The target is a KilA-N domain-containing protein from Trichomonas vaginalis, possibly a single domain of it: MEKKLHAKDEVMKAKDKSIQKRIPRSVPKGKEKNYKYMIYTEEMENEEDRDMVMLHLVRRNNKSFYDLAKIYKSDRNWFYRENLPISMTPNEDVKQIVQDTLPQTHYDMKGCTILTFKEDLPLLKEKITEYFDNFKQVE

The starting binder is a nanobody (VHH): EVQLVESGGGLVQAGGSLRLSCAASGSIFNIHYMGWYRQAPGKQRVVVASISREGRARYSNSVKGRFTISRDNAKNTVYLQMNSLKPEDTAVYYCWLLLLSGNQYWGQGTQVTVSS

The predicted pose of the binder on its target:
């Protein structure tokens, strides 16, 4: 357990009193935790492509996420975050992470889907997790 | 602390063949991909071929059918067999590896020159 607790606490607590506050009741519009983000998998139909996987990138508010409940509860749910600010552009940023991480021969992208290899998923998940973790700290 | 040692470049006539090799040494664990990029004068460095730990090869369209990549995991060595070489294949060829951590390493490059 690093001193990350210490350094983080100093910055955050020295800054304002609203930290301790009151269950924050007046959340600024556009800063609310309105959105859920999921990347879910789809298996390829052809046996020749069994080493590949389709990733579906979806951002939903609470109402529209209900339609994804079965996928969310299944093993197709590969990556999930909630309480995201509306200012994030996670689909564009995830696509950029893939492009920065892998050779161009290892993916194809169309709309909100990414075709890639199953063997690349652990590395991509690490990089995507870093992005979401660092975004919260910066924001 | 990771070193890539390339060999096999040189001058060859069009239609000829060359074989490049690259050995990785140092504190390397969990090599995900090994591969080759090339850079022609005045151009960007672009991927030529890559190969996974399981031996799955990927090729750029410009070299499919002419080049073959292979990998020896016990020696941490990657090979590029280049057949039916064309003047357009003239470039500095760079060995490349990607660790499962996401760290990338590059060789110093070896010149391949294909004369017409």
């Amino acid at each position: 357990m690093e001193k990350k607790l210490h350094a983080k606490d100093e910055v955050m607590k020295a800054k304002d009193k609203s930290i301790q506050k009151r269950i924050p009741r007046s959340v600024p519009k556009g800063k609310e935790k309105n959105y859920k983000y999921m990347i879910y998998t789809e298996e390829m139909e052809n046996e020749e492509d069994r080493d590949m996987v389709m990733l579906h990138l979806v951002r939903r508010n609470n109402k529209s996420f209900y339609d994804l409940a079965k996928i969310y509860k299944s093993d197709r749910n590969w990556f999930y975050r909630e309480n995201l600010p509306i200012s994030m552009t996670p689909n564009e940023d995830v696509k950029q992470i893939v492009q920065d991480t892998l050779p161009q021969t290892h993916y194809d992208m169309k709309g909100c889907t990414i075709l890639t290899f199953k063997e690349d998923l652990p590395l991509l998940k690490e990089k995507i997790t870093e992005y979401f973790d660092n975004f919260k700290q910066v924001e | 602390e990771v070193q890539l040692v390339e060999s096999g470049g040189g001058l060859v006539q069009a239609g000829g063949s060359l074989r490049l090799s690259c050995a990785a040494s140092g504190s390397i664990f969990n090599i995900h991909y090994m591969g080759w990029y090339r850079q022609a004068p005045g151009k960007q460095r672009v991927v030529v071929a890559s190969i996974s730990r399981e031996g799955r090869a990927r090729y750029s369209n410009s070299v499919k059918g002419r080049f073959t990549i292979s990998r020896d995991n016990a020696k941490n060595t990657v090979y590029l067999q280049m057949n039916s070489l064309k003047p357009e294949d003239t470039a500095v060829y760079y060995c490349w590896l990607l660790l499962l951590s996401g760290n990338q390493y590059w060789g110093q490059g070896t010149q391949v020159t294909v004369s017409s």

The site on the target is largely helical. Pro103, Thr105, His106 and the strand residue Phe117 offer surfaces for packing, Glu119 and Asp120 add negative charge, and Leu123, Glu126 and Lys127 follow along a helix. Numbering is sequential along each chain and follows no antibody scheme. All structures and binding changes described here are computational predictions rather than observations.

## Variant 1: Leu100Arg

Leu100Arg, in CDR3 of the starting binder, gives a large predicted gain and becomes the current lead. Both side chains only graze target Leu123 and Glu126, and binder Tyr33 loses a hydrogen bond to target His106. A positive charge may suit the acidic surroundings, but the contacts do not explain the gain.

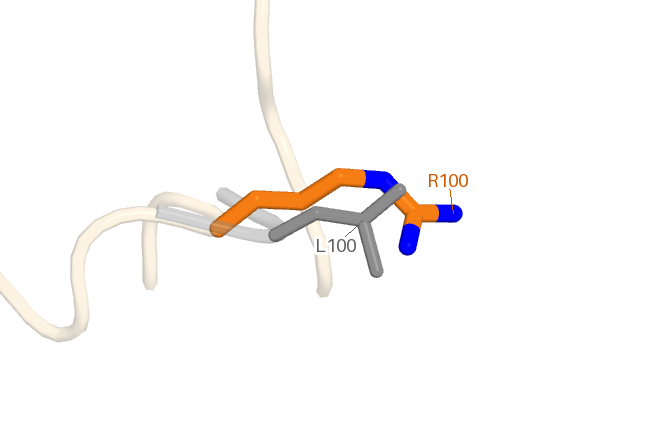
Leu100Arg, with the old side chain gray and the new one orange; target residues, blue in the close-ups, are too distant to appear here. Dashes in these pictures mark polar contacts in a single prediction; only those that persist from model to model count as bonds in the text.

## Variant 2: Arg100Tyr

With Arg100Tyr at the same position, predicted affinity decreases sharply, so arginine stays. Tyrosine is just as peripheral to target Leu123 and Glu126. Binder Tyr33 stops packing against target Glu119, which hardly accounts for so large an effect.

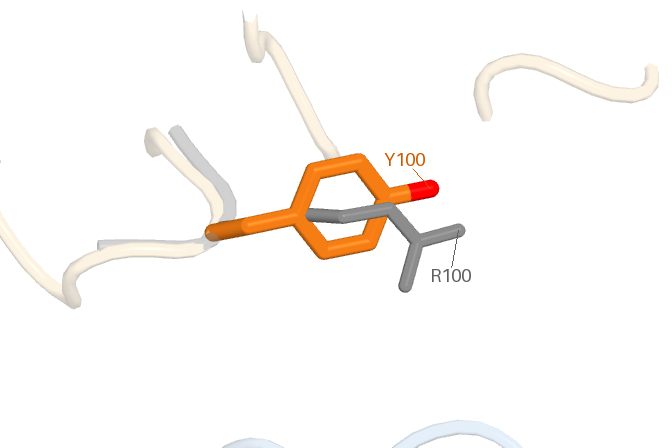
Arg100Tyr, with no target residue near enough to draw.

## Variant 3: Ser50Val, Leu98Arg and Gln104Trp

Combining Ser50Val in CDR2 with Leu98Arg and Gln104Trp in CDR3 is far inferior by the score, and none is kept. In the current lead, binder Ser50 hydrogen-bonds to target His106, binder Leu98 rests against target Leu123, and binder Gln104 hydrogen-bonds to the backbone of target Asp100. Each edit could disrupt its contact, but the variant cannot be placed reliably, and no single cause can be isolated.

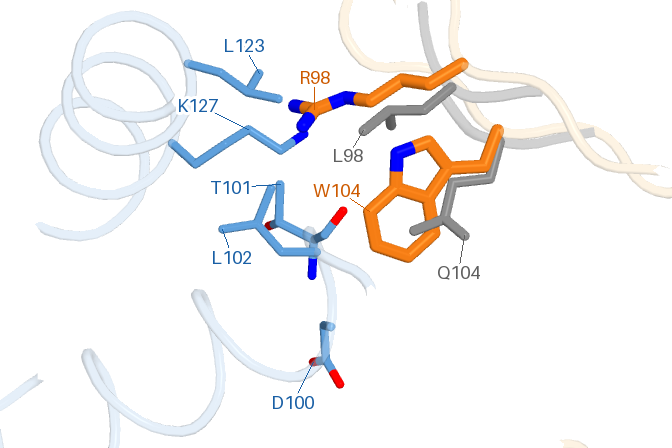
Leu98Arg and Gln104Trp laid onto the earlier pose, with target Asp100, Thr101, Leu102, Leu123 and Lys127.

## Variant 4: Ser50Asp

The predicted effect of Ser50Asp in CDR2 is positive, and this variant becomes the current lead. Aspartate keeps serine's hydrogen bond to target His106, adds one to Thr105, and packs against Pro103 and His106. A carboxylate can accept hydrogen bonds from both polar partners, which plausibly outweighs two losses: binder His32's bond to target Asp120 and binder Leu98's contact with target Leu123.

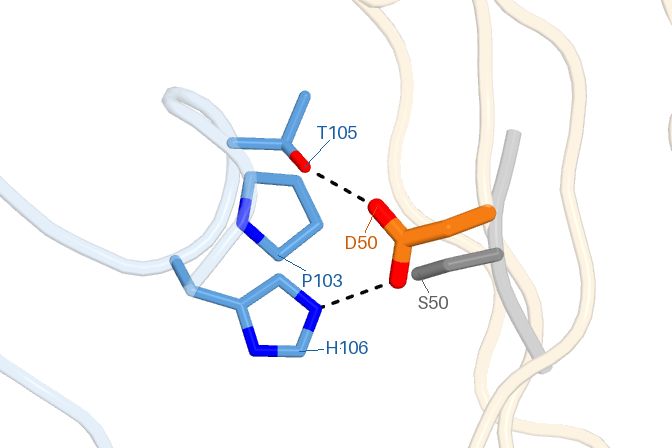
Ser50Asp with target Pro103, Thr105 and His106.

## Variant 5: Tyr33Glu

Tyr33Glu in CDR1 produces a large predicted loss and is discarded. The tyrosine lies against target His106, Glu119 and Asp120 and hydrogen-bonds to both acids. The variant has no dependable binding geometry, but replacing a ring with a negative charge near two carboxylates is a likely cause.

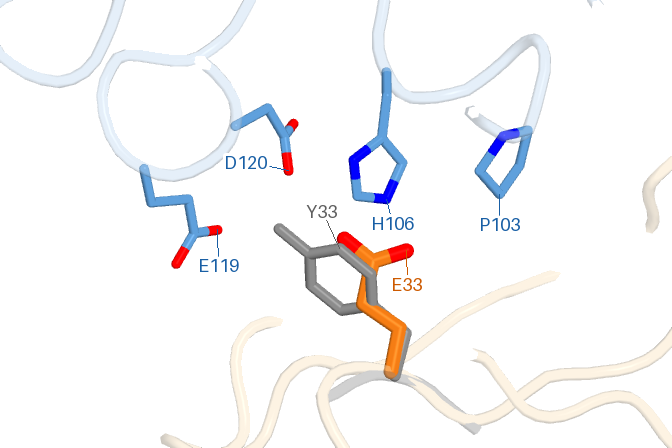
Tyr33Glu laid onto the earlier pose, with target Pro103, His106, Glu119 and Asp120.

## Variant 6: Arg58Gly

Arg58Gly in CDR2 has a strongly negative predicted effect, leaving the current lead in place. There, arginine spans target Thr105, His106 and Phe117 and forms a salt bridge with Glu119. Glycine removes the whole side chain and may loosen the backbone, which could explain why no convincing complex emerges.

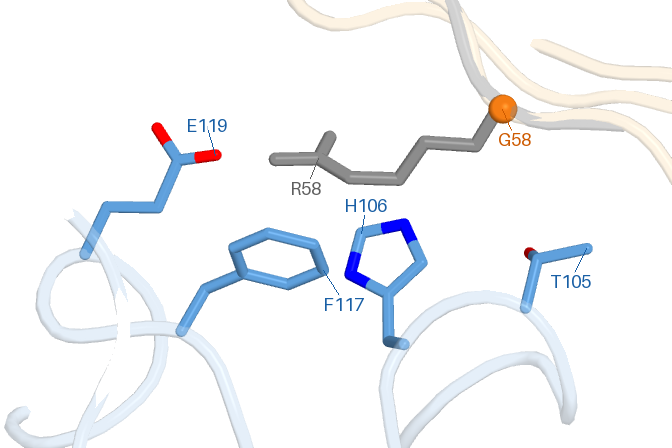
Arg58Gly laid onto the earlier pose, with target Thr105, His106, Phe117 and Glu119.

## Variant 7: Arg58His

Arg58His is inferior by the score and is not retained. Histidine still packs against target His106 and Phe117 and adds a hydrogen bond to His106, but gives up the Thr105 contact and the Glu119 salt bridge. Less complete coverage of this surface may be the cost.

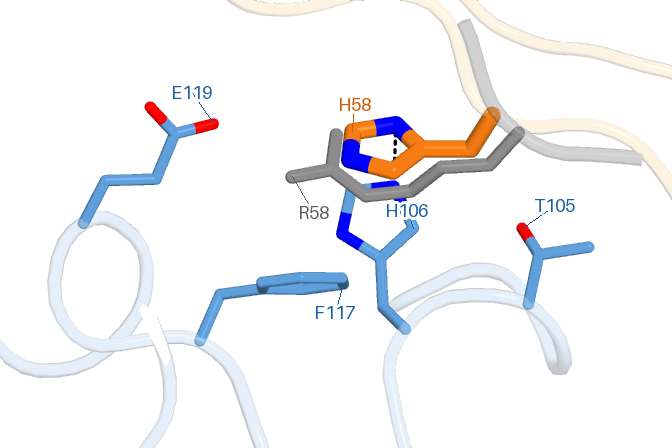
Arg58His with target Thr105, His106, Phe117 and Glu119.

## Variant 8: Arg53Ile, Arg58Leu and Ser101Thr

When Arg53Ile and Arg58Leu in CDR2 accompany Ser101Thr in CDR3, predicted affinity increases, and all three enter the current lead. Binder Leu58 covers target Thr105, His106 and Phe117 without arginine's salt bridge, suggesting that packing matters more than charge here. Binder Arg56 also comes to rest on target Phe117. Before and after, binder position 53 lacks a stable contact and position 101 only brushes target Leu123 and Lys127. The gain cannot be assigned to one edit.

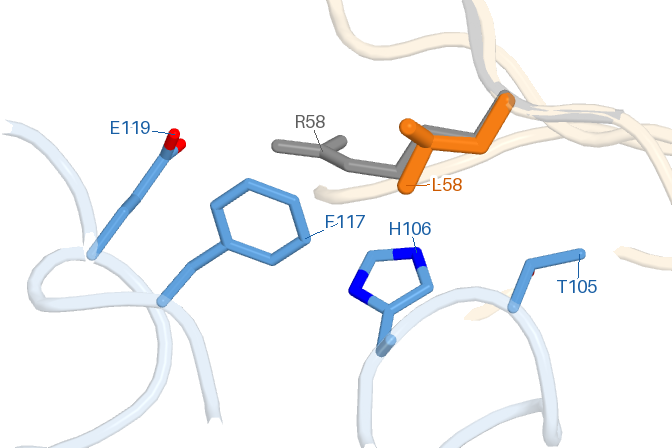
Arg58Leu with target Thr105, His106, Phe117 and Glu119.

## Variant 9: Tyr33Leu and Arg100Ser

Tyr33Leu in CDR1 with Arg100Ser in CDR3 is superior by the score, and both are carried forward. Binder Leu33 gives up tyrosine's contacts with target Asp120 and sits against the rings of Pro103 and His106, suitable partners for a nonpolar side chain. Binder position 100 remains marginal. Elsewhere, binder His32 regains its bond to target Asp120, binder Leu98 returns to target Leu123, and the backbone of binder Thr101 hydrogen-bonds to target Lys127. Together, the edits may let the loops settle more favorably.

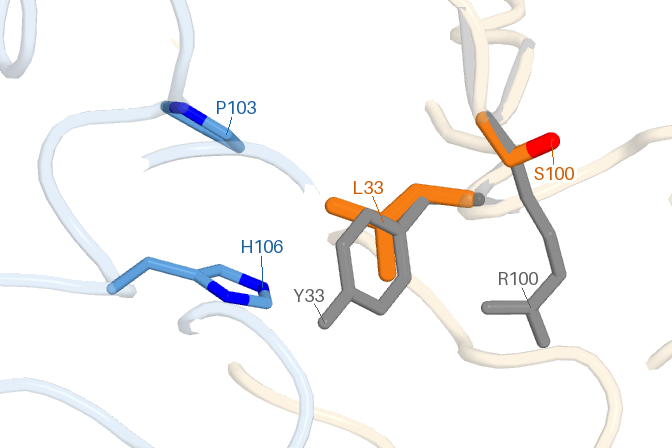
Tyr33Leu and Arg100Ser, with the old binder laid onto the new pose beside target Pro103 and His106.

## Variant 10: His32Tyr

His32Tyr in CDR1 leaves predicted affinity essentially unchanged, and histidine stays. Tyrosine preserves the hydrogen bond to target Asp120, adds one to the Glu119 backbone, and reaches Leu123. Binder Asp50 gains packing against target Pro103 and binder Glu54 no longer lies near target Glu119, but binder Leu98 loses target Leu123. These changes may offset one another.

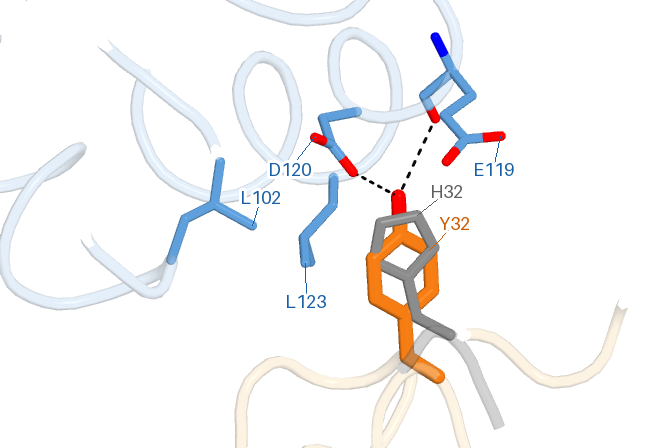
His32Tyr with target Leu102, Glu119, Asp120 and Leu123.

## Variant 11: Thr101Asp

The predicted effect of Thr101Asp in CDR3 is about neutral, and the current lead stands. The backbone hydrogen bond to target Lys127 gives way to glancing contact with Leu123, Glu126 and Lys127, so that bond appears dispensable.

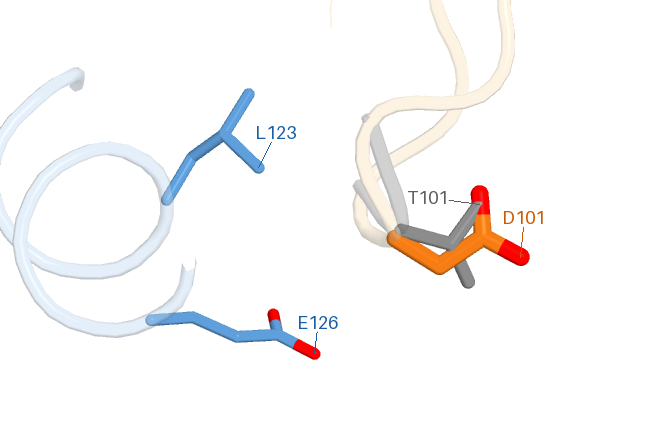
Thr101Asp with target Leu123 and Glu126.

## Variant 12: His32Glu, Leu58Ala and Ser100Ala

His32Glu, Leu58Ala and Ser100Ala, one in each CDR, together bring a large predicted loss and are dropped. Binder Glu32 replaces a hydrogen bond to target Asp120 with a nearby like charge. Binder Ala58 scarcely reaches target Thr105 and His106 and loses Phe117, while binder Ala100 stays peripheral. Repulsion and lost packing are both plausible causes, but they cannot be separated.

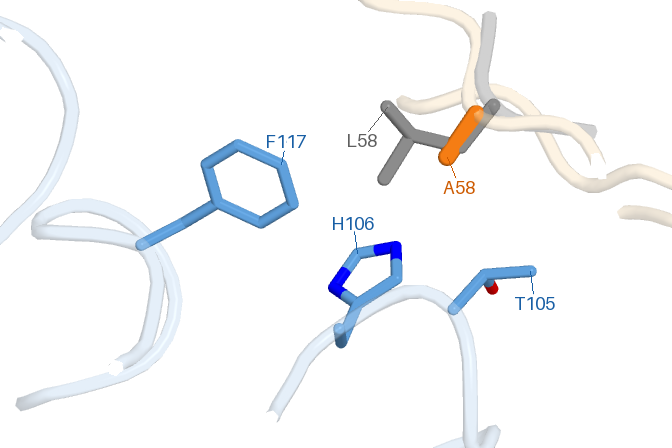
Leu58Ala with target Thr105, His106 and Phe117.

## Variant 13: Leu33Tyr, Leu58Tyr and Thr101Ser

With Leu33Tyr, Leu58Tyr and Thr101Ser, again spanning the three CDRs, predicted affinity decreases greatly, and none is adopted. Binder Tyr33 hydrogen-bonds to target His106 and Asp120 but leaves Pro103. Binder Tyr58 retains target Thr105 and Phe117 but not His106. Binder Ser101 keeps the backbone bond to target Lys127, and binder His32 gains contact with target Glu119. The added polar contacts may fail to replace the leucines' fit, although the edits are not tested separately.

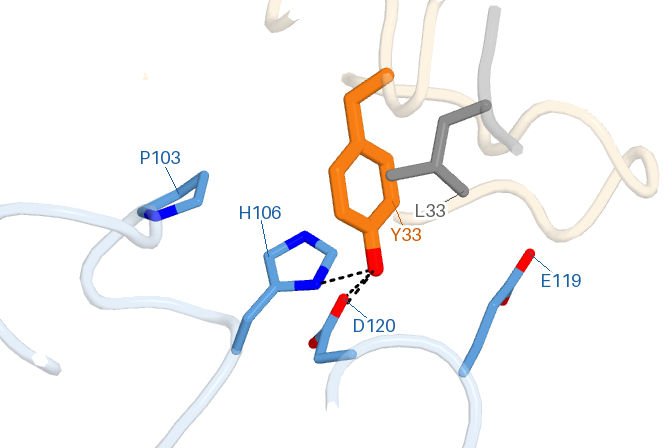
Leu33Tyr with target Pro103, His106, Glu119 and Asp120.

## Variant 14: Gly102Tyr

Gly102Tyr in CDR3 is far inferior by the score, so glycine remains. Where glycine skims target Leu123 and Lys127, tyrosine packs against both and Glu126. Binder Asp50 gains contact with target Pro103, while binder Thr101 loses its bond to target Lys127. Since Thr101Asp loses that bond harmlessly, the contacts explain little; the loop may need glycine's small size or flexibility.

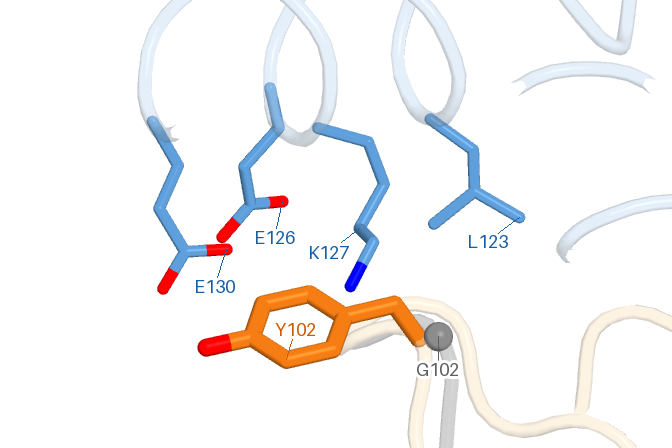
Gly102Tyr with target Leu123, Glu126, Lys127 and Glu130.

## Variant 15: Leu33Glu

For Leu33Glu in CDR1, the predicted effect is strongly negative, and the edit is rejected. Leucine's packing against target Pro103 and His106 gives way to an uncertain binding arrangement. As with Tyr33Glu, a carboxylate probably suits neither this packing role nor the neighboring target acids.

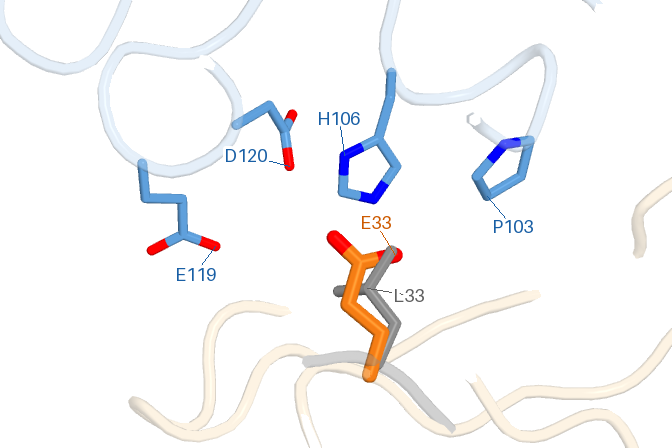
Leu33Glu laid onto the earlier pose, with target Pro103, His106, Glu119 and Asp120.

## Variant 16: Arg56Gln

Arg56Gln in CDR2 results in a large predicted loss, so arginine is retained. It lies against target Phe117 and forms a salt bridge with Glu119. The variant cannot be docked with confidence, perhaps because the shorter, neutral glutamine cannot fill both roles.

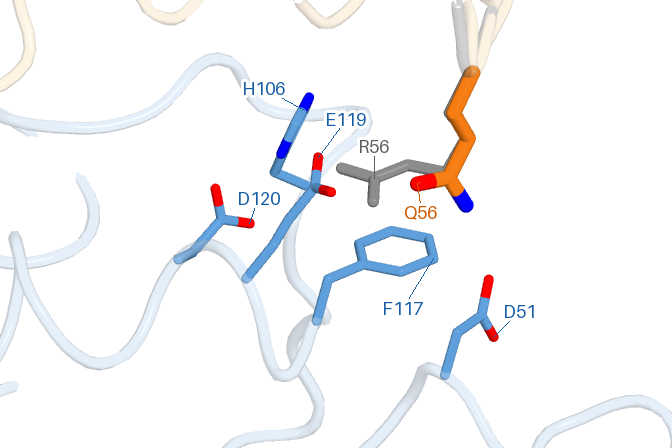
Arg56Gln laid onto the earlier pose, with target Asp51, His106, Phe117, Glu119 and Asp120.

## Variant 17: Glu54Asn

Glu54Asn in CDR2 is roughly equivalent by the score and is not carried forward. It replaces a negative charge close to target Glu119 with an amide that hardly meets it. The apparent repulsion therefore seems to cost little.

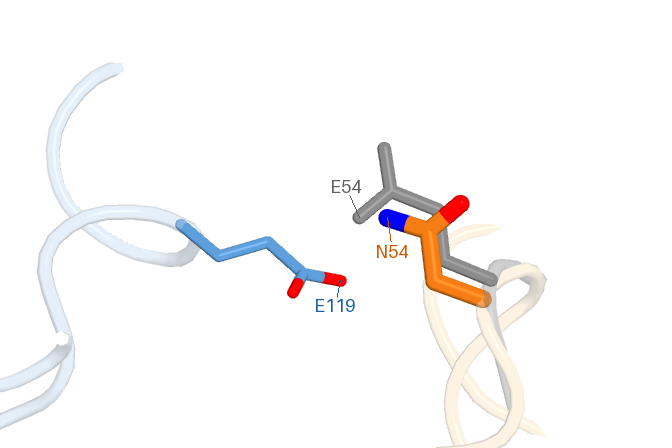
Glu54Asn with target Glu119.

## The resulting design and the target's preferences

The best design overall is variant 9, with a large predicted gain over the start: EVQLVESGGGLVQAGGSLRLSCAASGSIFNIHLMGWYRQAPGKQRVVVADISIEGRALYSNSVKGRFTISRDNAKNTVYLQMNSLKPEDTAVYYCWLLLSTGNQYWGQGTQVTVSS

It differs from the starting binder by Tyr33Leu, Ser50Asp, Arg53Ile, Arg58Leu, Leu100Ser and Ser101Thr.

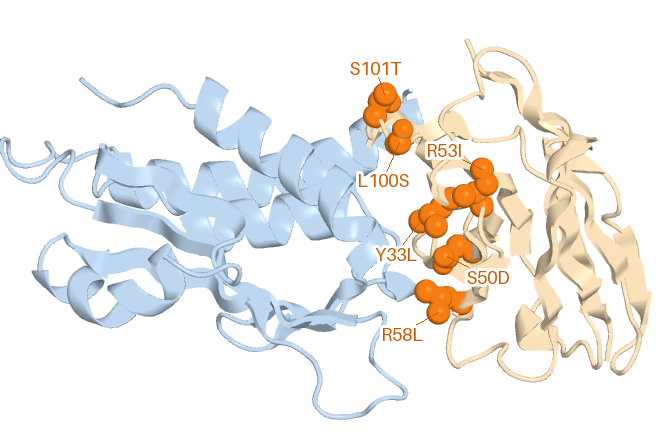
The final complex, with the target pale blue, the binder pale orange, and side chains that differ from the start as orange spheres.

The predictions favor a binder that combines nonpolar packing with hydrogen bonding around target His106. Leucine at binder position 33 covers target Pro103 and His106, and leucine at 58 covers Thr105, His106 and Phe117, although both arrive alongside other edits. Aspartate at binder position 50, supported by a single edit, bonds to target Thr105 and His106. The target's acids are best met by arginine at binder position 56, for Glu119, and a hydrogen-bond donor such as histidine or tyrosine at 32, for Asp120.

Unchanged binder residues complete the modelled interface. Framework Val47 lies against target Pro103 to Thr105, Trp96 against target Pro103 and Leu98 against target Leu123, while binder Gln104 bonds to the backbone of target Asp100. None of these is tested alone. Binder position 54 tolerates asparagine, and 101 tolerates aspartate.

In the binder, the predictions disfavor glutamate at 33 and possibly at 32, glutamine at 56, side chains at 58 that cover less of the patch, and tyrosine at 100 or 102. They favor keeping glycine at 102, even though a larger residue there touches more of the target.